# Editing a nanobody against an integron-associated effector binding protein

The target is an integron-associated effector binding protein domain-containing protein from Bacillota, possibly a single domain of it.

Target sequence: MYKTIPGGKYAVFTHTGSLKSLPLTYQYIWGTWSLTTQEKLDGREDFELYDERFLGFYHPDSQTDIYIPVQ

Starting nanobody (VHH) sequence: QLQLVESGGGLVQAGGSLRLSCTASGRALALGWFRQGPGKEREFVASIIWIDDSTYYADSVKGRFTISRDNAKNTLYLQMNSLKSEDTAVYYCAKLSLIRLRGELYMTELFSVWGKGTRVTVSS

Modelled complex:
């Protein structure tokens, strides 16, 4: 279960708070940002990053990053 | 800033054992060991998720190496048994993160913080 992530440019979105509300962050990314951004999406995979800022599923101060590959 | 300091490297006979230590100055979701042998790229060895002690090993070290931790000392260990000449390398402690990609969880070295390394030499 180890993976090296390909290098390159990413747009990064930080979700703060409970993961229960994570769909709202994705709704912004794909419902607003993707339609108005000057960034060009590429074929690399998007992913969520969890590091020491993640404090648990429900924690109001927990942070999770969403990485969207761009050119 | 997280700082990682490795120790415990040295010269050891093939078949012997060595224990490496890595002291961390702060919090990480996961920590792991990597190594770089002469003329080779750095490769994953073992990792542990700090909150639940889940462990992962490269196939080349399974059954011979054991990763563990001491919460009170904020210290990561790598117990290396049945050492082979191919285990000769500089061993690095690194911060690891988790990613969720296509619904699966993976450990990754993305934006890792690295220690300076400790040298292990296995003589035949």
């Amino acid at each position: 279960m180890y993976k090296t992530i390909p290098g390159g440019k990413y747009a990064v979105f930080t979700h703060t708070g409970s993961l229960k509300s994570l769909p709202l962050t994705y709704q912004y990314i794909w419902g607003t940002w993707s339609l108005t951004t000057q960034e060009k999406l590429d074929g690399r995979e998007d992913f969520e990053l969890y590091d020491e800022r993640f404090l648990g599923f429900y924690h109001p101060d927990s942070q999770t990053d969403i990485y969207i590959p761009v050119q | 800033q997280l700082q990682l300091v490795e120790s415990g490297g040295g010269l050891v006979q093939a078949g012997g054992s060595l224990r490496l230590s890595c002291t961390a100055s702060g919090r990480a979701l996961a920590l792991g060991w990597f190594r770089q042998g002469p003329g080779k790229e750095r490769e994953f060895v073992a990792s542990i998720i700090w909150i639940d002690d889940s462990t992962y090993y490269a196939d080349s070290v399974k059954g011979r190496f054991t990763i563990s931790r001491d919460n009170a000392k904020n210290t990561l260990y790598l117990q290396m048994n049945s050492l082979k000449s191919e285990d000769t390398a500089v061993y690095y402690c690194a911060k690891l993160s988790l990613i969720r990609l296509r619904g699966e969880l993976y450990m990754t070295e993305l934006f890792s913080v690295w220690g300076k390394g400790t040298r292990v030499t296995v003589s035949s």

The site comprises target strand residues Phe47 to Tyr50 and Tyr67, flanking loops bearing the acidic Glu45, Asp51 and Glu52, and the N-terminal stretch from Met1 to Ile5. Binder Leu98 and Arg100 form backbone hydrogen bonds with target Tyr50 and Glu48, while binder Met107 does the same with target Met1 and Lys3. Numbering is sequential along each chain and follows no antibody scheme.

All structures and effects are computed rather than measured, each outcome resting on how a predictive model rates the interface. Every edit is to the binder, and each step is made on, and compared with, the best design so far.

## Step 1: p.Ser97Trp/p.Leu101Asp

The pair p.Ser97Trp/p.Leu101Asp is predicted to impair binding and is dropped. Originally, binder Ser97 rests against target Leu49, and binder Leu101 against target Glu45 and Phe47. The variant cannot be placed reliably, so its contacts are unknown. Crowding by tryptophan and repulsion between aspartate and target Glu45 are both plausible.

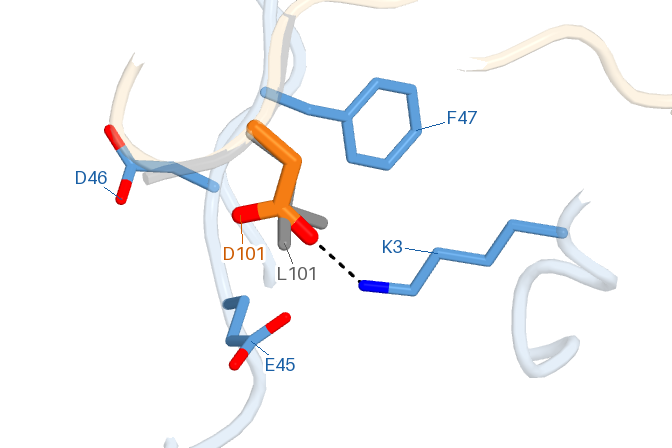
The p.Leu101Asp edit, with the old side chain gray, the new one orange, and target Lys3, Glu45, Asp46 and Phe47 blue. Only one of the repeated predictions is pictured each time, with dashes for its possible hydrogen bonds; a bond that most other predictions lack is treated as absent in the text.

## Step 2: p.Glu104Gln/p.Met107Pro

With p.Glu104Gln/p.Met107Pro, predicted binding is about the same, and the starting design stays. Binder position 104 makes no lasting contact in either form. Proline, which lacks an amide hydrogen, loses the backbone bond to target Met1 but keeps the one to Lys3 and leans on Tyr2. New contacts elsewhere, including a backbone hydrogen bond from binder Glu109 to target Tyr2, may compensate.

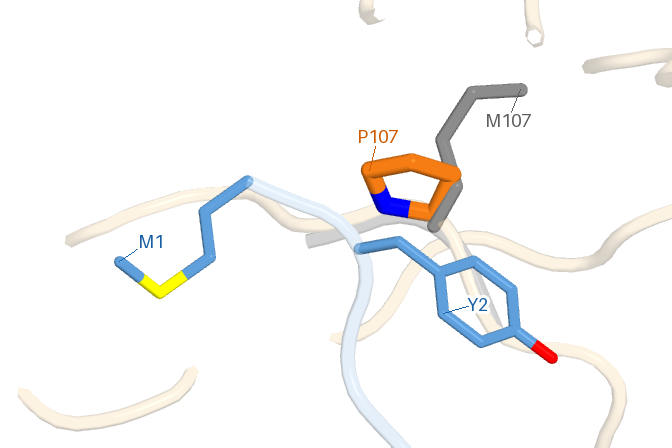
The p.Met107Pro edit beside target Met1 and Tyr2.

## Step 3: p.Arg27Gln/p.Thr108Leu

The p.Arg27Gln/p.Thr108Leu variant is a poorer predicted binder and is set aside. Two hydrogen bonds to the target backbone disappear, from binder Arg27 to target Glu52 and from binder Thr108 to target Lys3. Leucine reaches target Ile5, but this nonpolar contact apparently does not cover the losses.

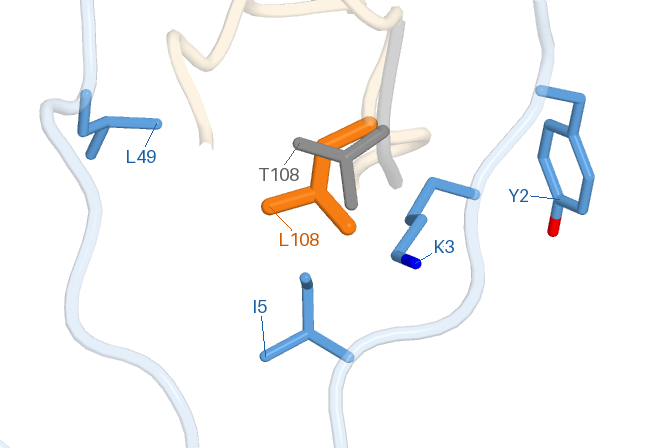
The p.Thr108Leu edit among target Tyr2, Lys3, Ile5 and Leu49.

## Step 4: p.Tyr56Asn/p.Ile99Thr

Carrying p.Tyr56Asn/p.Ile99Thr, the design underperforms in silico and is not kept. Binder position 56 only grazes the target either way. Binder Ile99, however, touches target Ile5, Phe47, Glu48 and Leu49, of which threonine retains only Phe47. A smaller, polar side chain on this largely hydrophobic patch is the likelier cause.

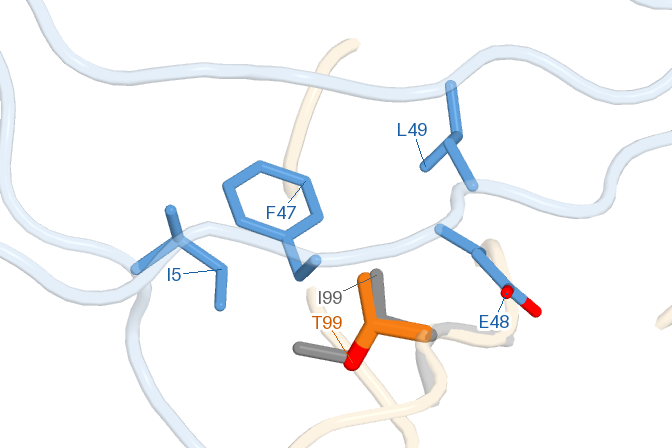
The p.Ile99Thr edit with target Ile5, Phe47, Glu48 and Leu49.

## Step 5: p.Ile99Phe/p.Arg102His

A weaker binder is expected from p.Ile99Phe/p.Arg102His, so neither edit is retained. Phenylalanine still covers the hydrophobic patch, but binder Leu101 and Leu110 lose touch with target Phe47, perhaps displaced by the ring. Histidine, usually uncharged, replaces the salt bridge to target Glu45 with a hydrogen bond. Either change could be responsible.

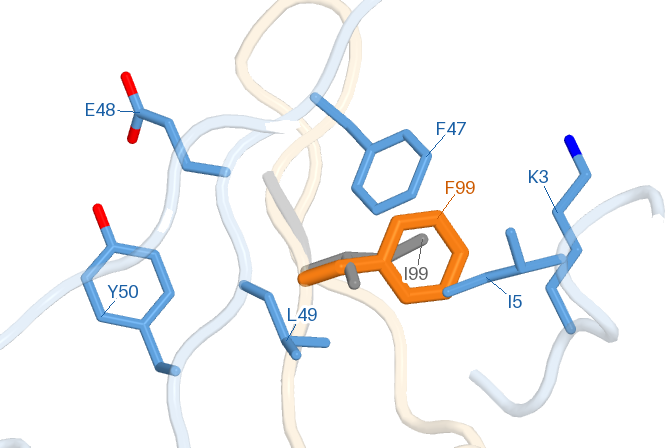
The p.Ile99Phe edit near target Lys3, Ile5, Phe47 and Leu49.

## Step 6: p.Leu29Arg/p.Thr108Tyr

Together, p.Leu29Arg/p.Thr108Tyr are predicted to impair binding severely and are discarded. Beforehand, binder Leu29 lies against target Tyr50 and Asp51, and binder Thr108 bonds to the backbone of target Lys3. No dependable arrangement emerges for the variant, so the idea that the larger side chains do not fit remains conjecture.

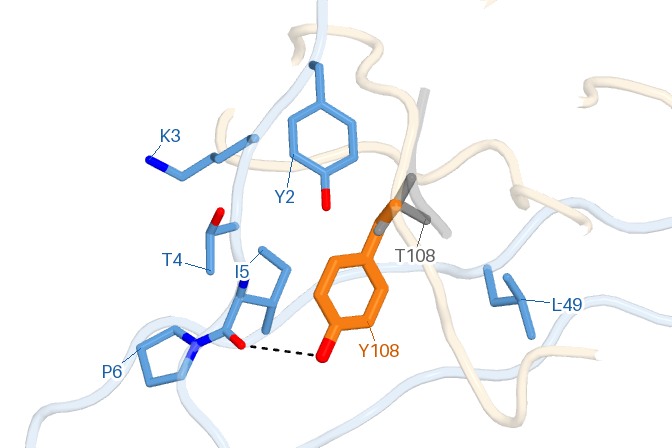
The p.Thr108Tyr edit alongside target Tyr2 to Pro6 and Leu49.

## Step 7: p.Leu29Tyr/p.Arg102Tyr

The combination p.Leu29Tyr/p.Arg102Tyr gives a poorer predicted binder, leaving the start in place. Binder Tyr29 meets target Asp51 but no longer Tyr50. Binder Tyr102 stays against target Glu45 without the salt bridge, which suggests that proximity alone is no substitute for a complementary charge.

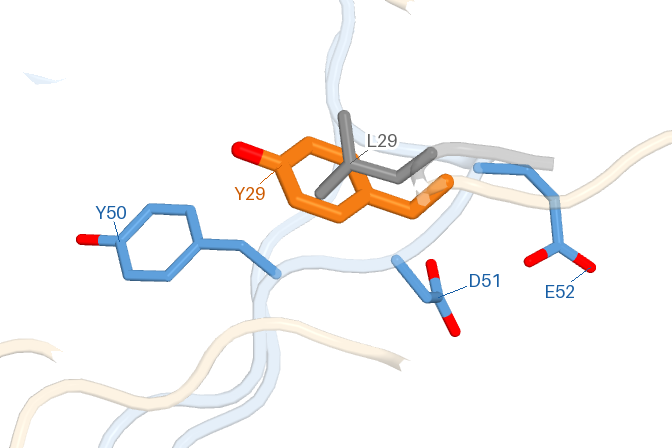
The p.Leu29Tyr edit next to target Tyr50, Asp51 and Glu52.

## Step 8: p.Leu101Ile/p.Tyr106Gln

In silico, p.Leu101Ile/p.Tyr106Gln performs on a par with the starting design and is not adopted. Isoleucine preserves the contacts with target Glu45 and Phe47 and adds Lys3, as befits a conservative swap. Glutamine keeps target Lys3 but gives up Met1, so an aromatic ring at binder position 106 seems dispensable.

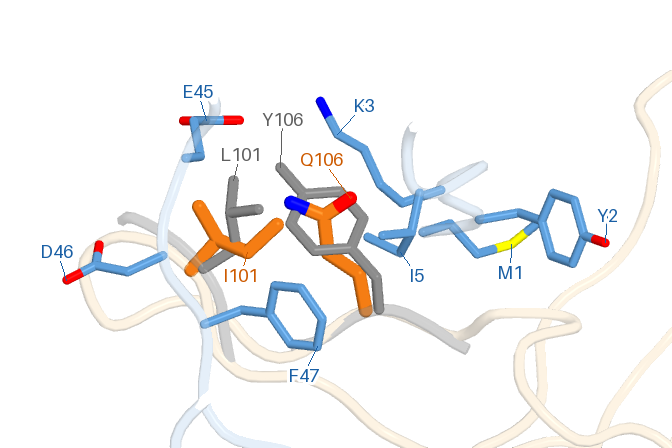
The p.Leu101Ile/p.Tyr106Gln edits with target Met1, Lys3, Glu45 and Phe47.

## Step 9: p.Ser97Asn/p.Leu101Arg

The pair p.Ser97Asn/p.Leu101Arg is predicted to improve binding, and the variant becomes the best design so far. Binder position 97 shifts its contact from target Leu49 to Asp51, a reasonable partner for a polar amide. Binder Arg101 remains against target Phe47 and gains a salt bridge to Glu45, though it approaches the likewise positive target Lys3. Binder Ile99 and Phe111 also gain contacts with target Lys3 and Leu49, respectively. The two edits' contributions cannot be separated.

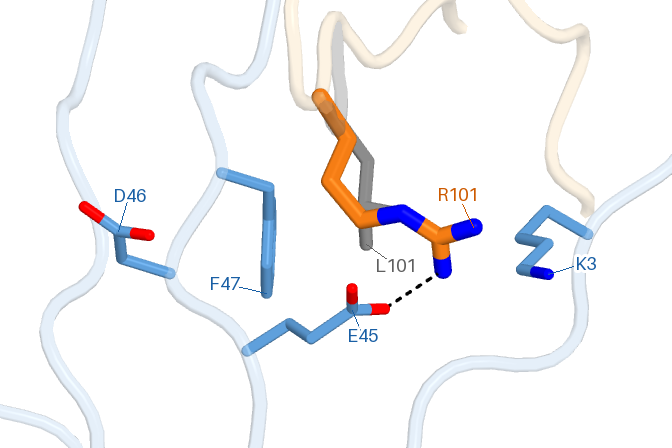
The p.Leu101Arg edit among target Lys3, Glu45, Asp46 and Phe47.

## Step 10: p.Arg27Gly/p.Leu96Phe

Adding p.Arg27Gly/p.Leu96Phe is expected to yield a weaker binder, and both edits are dropped. Glycine removes the side chain that bonded to the backbone of target Glu52 and Phe54, and may loosen its own loop. Binder position 96 loses a marginal contact with target Tyr2 despite growing larger.

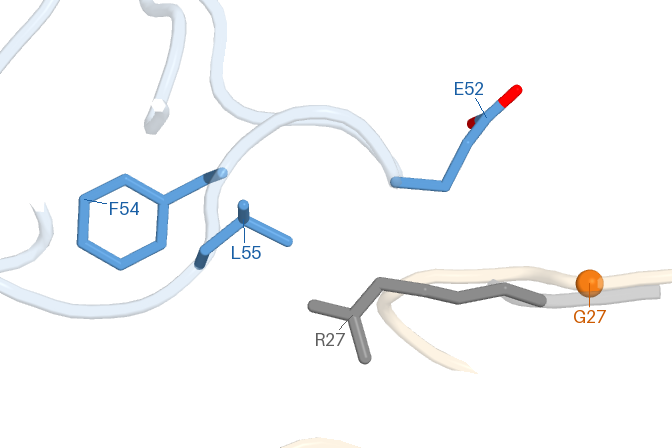
The p.Arg27Gly edit opposite target Glu52, Phe54 and Leu55.

## Step 11: p.Leu29Val/p.Arg101Leu

The p.Leu29Val/p.Arg101Leu variant outperforms the best design so far in silico and replaces it. Valine keeps the contact with target Asp51 while releasing Tyr50. The restored leucine touches target Glu45 and Phe47, giving up the salt bridge but also the like-charge encounter with Lys3. An easier fit at binder position 29, relief of repulsion, or both may explain the gain. Binder Val29 and Asn97 are carried forward as the only differences from the start.

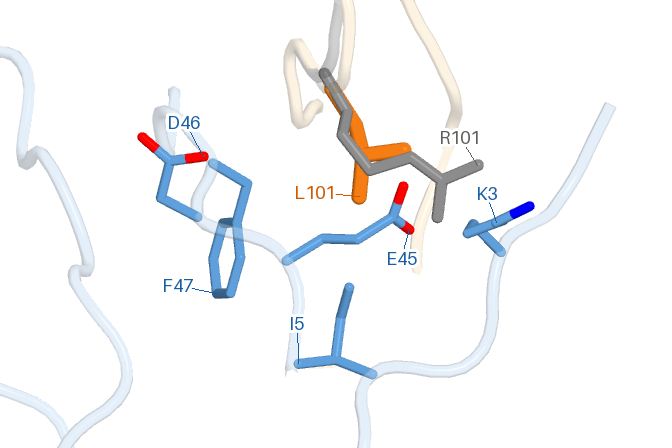
The p.Arg101Leu edit near target Lys3, Ile5, Glu45 and Phe47.

## Step 12: p.Val29His/p.Phe111Val

A far poorer predicted binder results from p.Val29His/p.Phe111Val, which is rejected. Histidine bonds to the backbone of target Asp51, but binder Arg27 loses both hydrogen bonds and binder Ile51 parts from target Phe54, hinting at a shifted fit along this loop. Meanwhile, binder Val111 gives up the ring's contact with target Leu49 and only brushes target Tyr67.

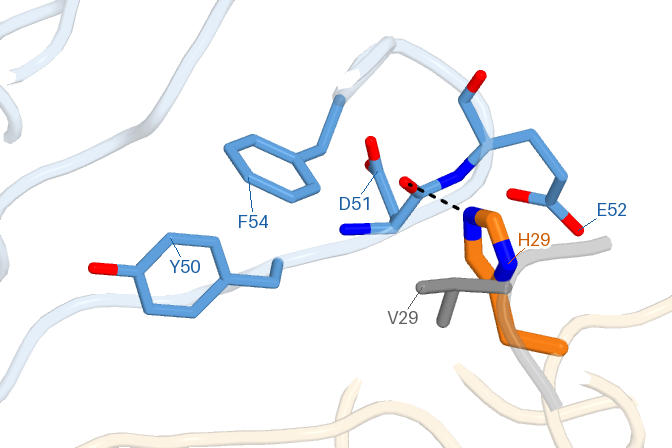
The p.Val29His edit beside target Tyr50, Asp51, Glu52 and Phe54.

## Step 13: p.Asn97Leu/p.Leu98Lys

With p.Asn97Leu/p.Leu98Lys, the design is expected to be a much weaker binder and is not kept. Binder Leu97 contacts hydrophobic target Leu49 instead of Asp51, while binder Lys98 preserves the backbone bond to target Tyr50. The binder again loses its Arg27 hydrogen bonds and its Ile51 contact, so the disturbance seems to extend beyond the edited positions.

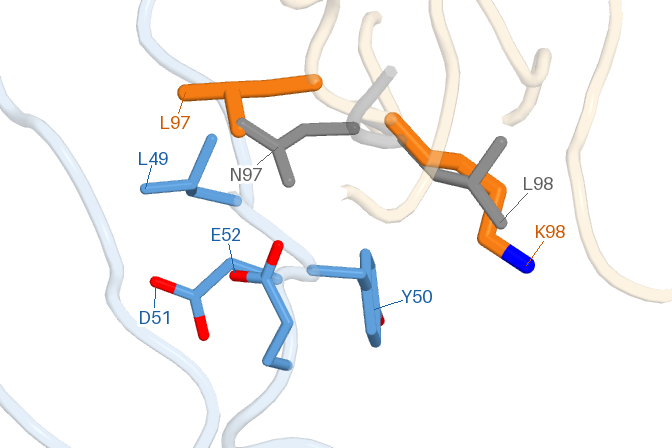
The p.Asn97Leu/p.Leu98Lys edits along target Leu49 to Glu52.

## Step 14: p.Tyr106Met/p.Thr108Met

The p.Tyr106Met/p.Thr108Met design underperforms by a wide margin in silico and is discarded. Binder Met106 retains the contacts with target Met1 and Lys3. Binder Met108 spreads over target Lys3, Thr4 and Ile5 but lacks threonine's hydrogen bond, and binder Leu110 leaves target Phe47. Read with steps 3 and 6, this points to a preference for a small hydroxyl-bearing residue at position 108.

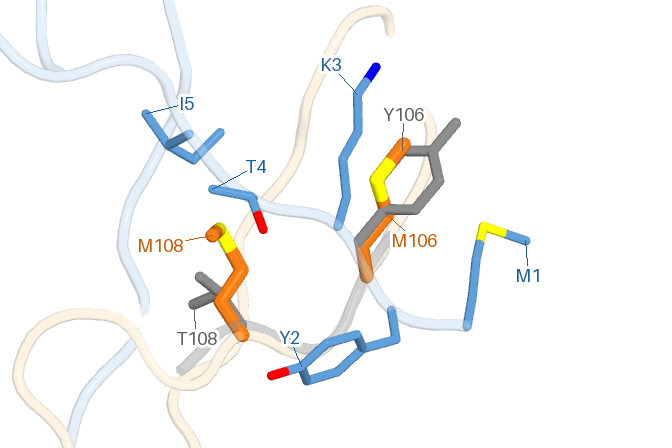
The p.Tyr106Met/p.Thr108Met edits along target Met1 to Ile5.

## Step 15: p.Ser47Asp/p.Arg102His

Introducing p.Ser47Asp/p.Arg102His is predicted to impair binding, so the best design so far stands. Binder Asp47 gains a hydrogen bond to target Tyr2, where serine had no stable contact. Histidine once more trades the salt bridge with target Glu45 for a hydrogen bond. That loss recurs in steps 5 and 7, making it the more likely explanation.

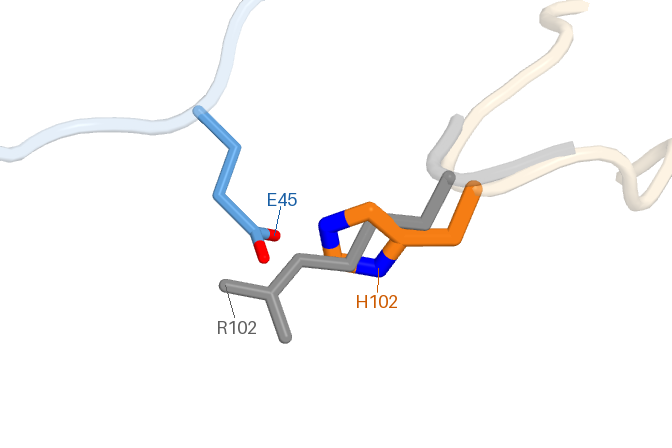
The p.Arg102His edit facing target Glu45.

## Step 16: p.Arg27Lys/p.Leu96Ile

Predicted binding is essentially unchanged by p.Arg27Lys/p.Leu96Ile, and the pair is not adopted. Lysine loses the hydrogen bonds to target Glu52 and Phe54, and isoleucine loses the contact with target Tyr2. The contacts do not explain this tolerance. Possibly a positive charge near the acidic loop, which glutamine and glycine lacked, matters more than the bonds themselves.

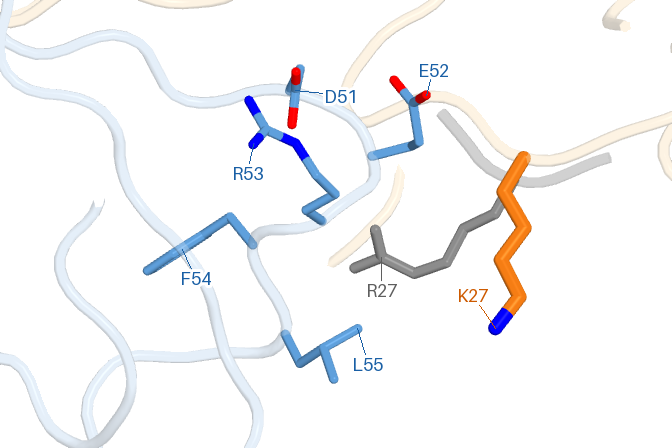
The p.Arg27Lys edit near target Asp51 to Leu55.

## Step 17: p.Val29Arg/p.Ile51Trp

The p.Val29Arg/p.Ile51Trp variant is a far poorer predicted binder and is set aside. Binder position 29 moves from target Asp51 to Glu52 without forming a salt bridge, while binder Trp51 stays on target Phe54. Binder Trp50 is drawn into contact and binder Arg27 loses its hydrogen bonds. The added bulk probably forces a less favorable pose.

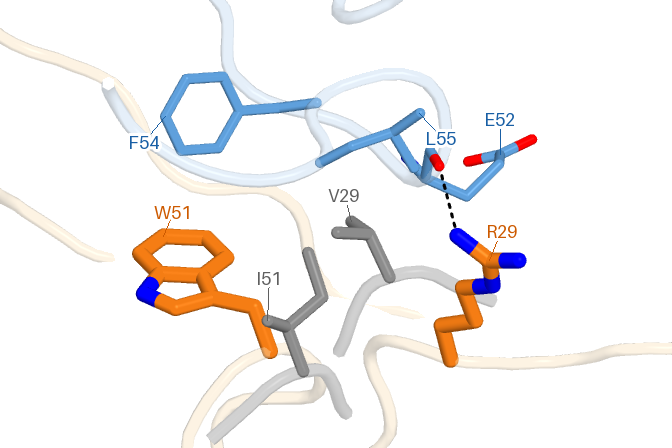
The p.Val29Arg/p.Ile51Trp edits with target Glu52, Phe54 and Leu55, the old binder overlaid on the new pose.

## Step 18: p.Trp50Gly/p.Met107Leu

The design with p.Trp50Gly/p.Met107Leu is expected to bind about as well as the best design so far, which is retained. Binder position 50 has no persistent target contact before or after. Binder Leu107 reproduces the backbone bonds to target Met1 and Lys3 and the contact with Tyr2, consistent with a position that works mainly through its main chain.

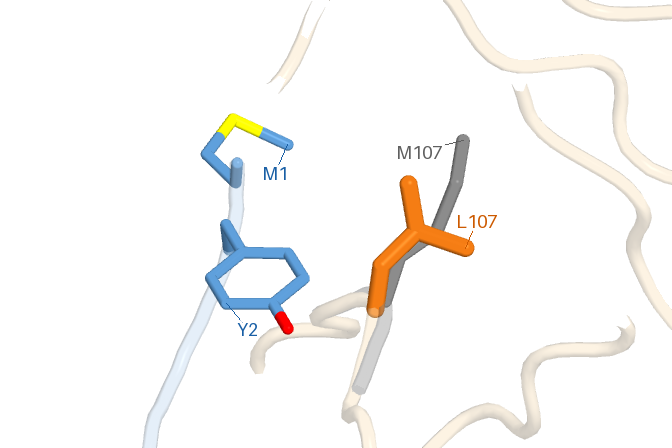
The p.Met107Leu edit next to target Met1 and Tyr2.

## Step 19: p.Ser47Asn/p.Arg100His

The edits p.Ser47Asn/p.Arg100His are predicted to impair binding greatly and are dropped. Binder position 47 engages the target steadily in neither form. Binder His100 keeps the backbone bond and close contact with target Glu48 but loses the salt bridge, so the missing charge pair is the probable cause.

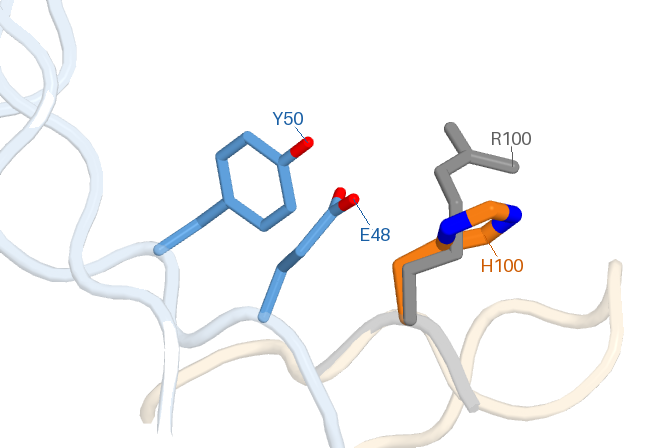
The p.Arg100His edit beside target Glu48 and Tyr50.

## The design carrying p.Leu29Val/p.Ser97Asn

The best design overall comes from step 11. It is a far better predicted binder than the start, although its interface is modelled with only moderate confidence. Both changed residues contact target Asp51, and neither edit is tested alone.

Final sequence: QLQLVESGGGLVQAGGSLRLSCTASGRAVALGWFRQGPGKEREFVASIIWIDDSTYYADSVKGRFTISRDNAKNTLYLQMNSLKSEDTAVYYCAKLNLIRLRGELYMTELFSVWGKGTRVTVSS

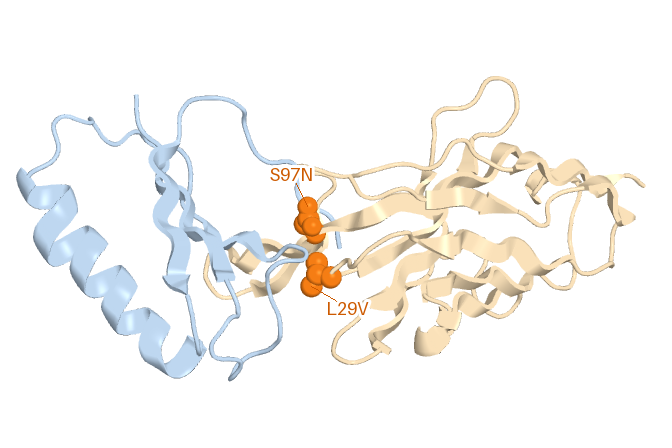
The whole final complex, with the target pale blue, the binder pale orange and the p.Leu29Val/p.Ser97Asn side chains as orange spheres.

## What this target wants from a binder

The predictions favor a binder whose backbone pairs with target Tyr50 and Glu48 through positions 98 and 100, and with the target's N-terminus through position 107. Binder Ile99, Leu101, Leu110 and Phe111 provide hydrophobic cover for target Ile5, Phe47 and Leu49. Positive side chains meet the acidic residues: binder Arg100 with target Glu48, binder Arg102 with target Glu45, and the unedited binder Lys95 with target Glu52. Beside target Asp51, the favored binder combination is a compact valine at 29 and a polar asparagine at 97, with arginine or lysine at 27. Threonine suits binder position 108, where it bonds to the target backbone, whereas positions 50, 104, 106 and 107 appear more tolerant.

Because the edits come in pairs, these single-position preferences are inferences. Within that limit, the predictions favor avoiding bulk at binder positions 29 and 108, large hydrophobic residues at 97, polar or aromatic replacements at 99, an acid at 101, a small side chain at 111, and loss of positive charge at 100 or 102.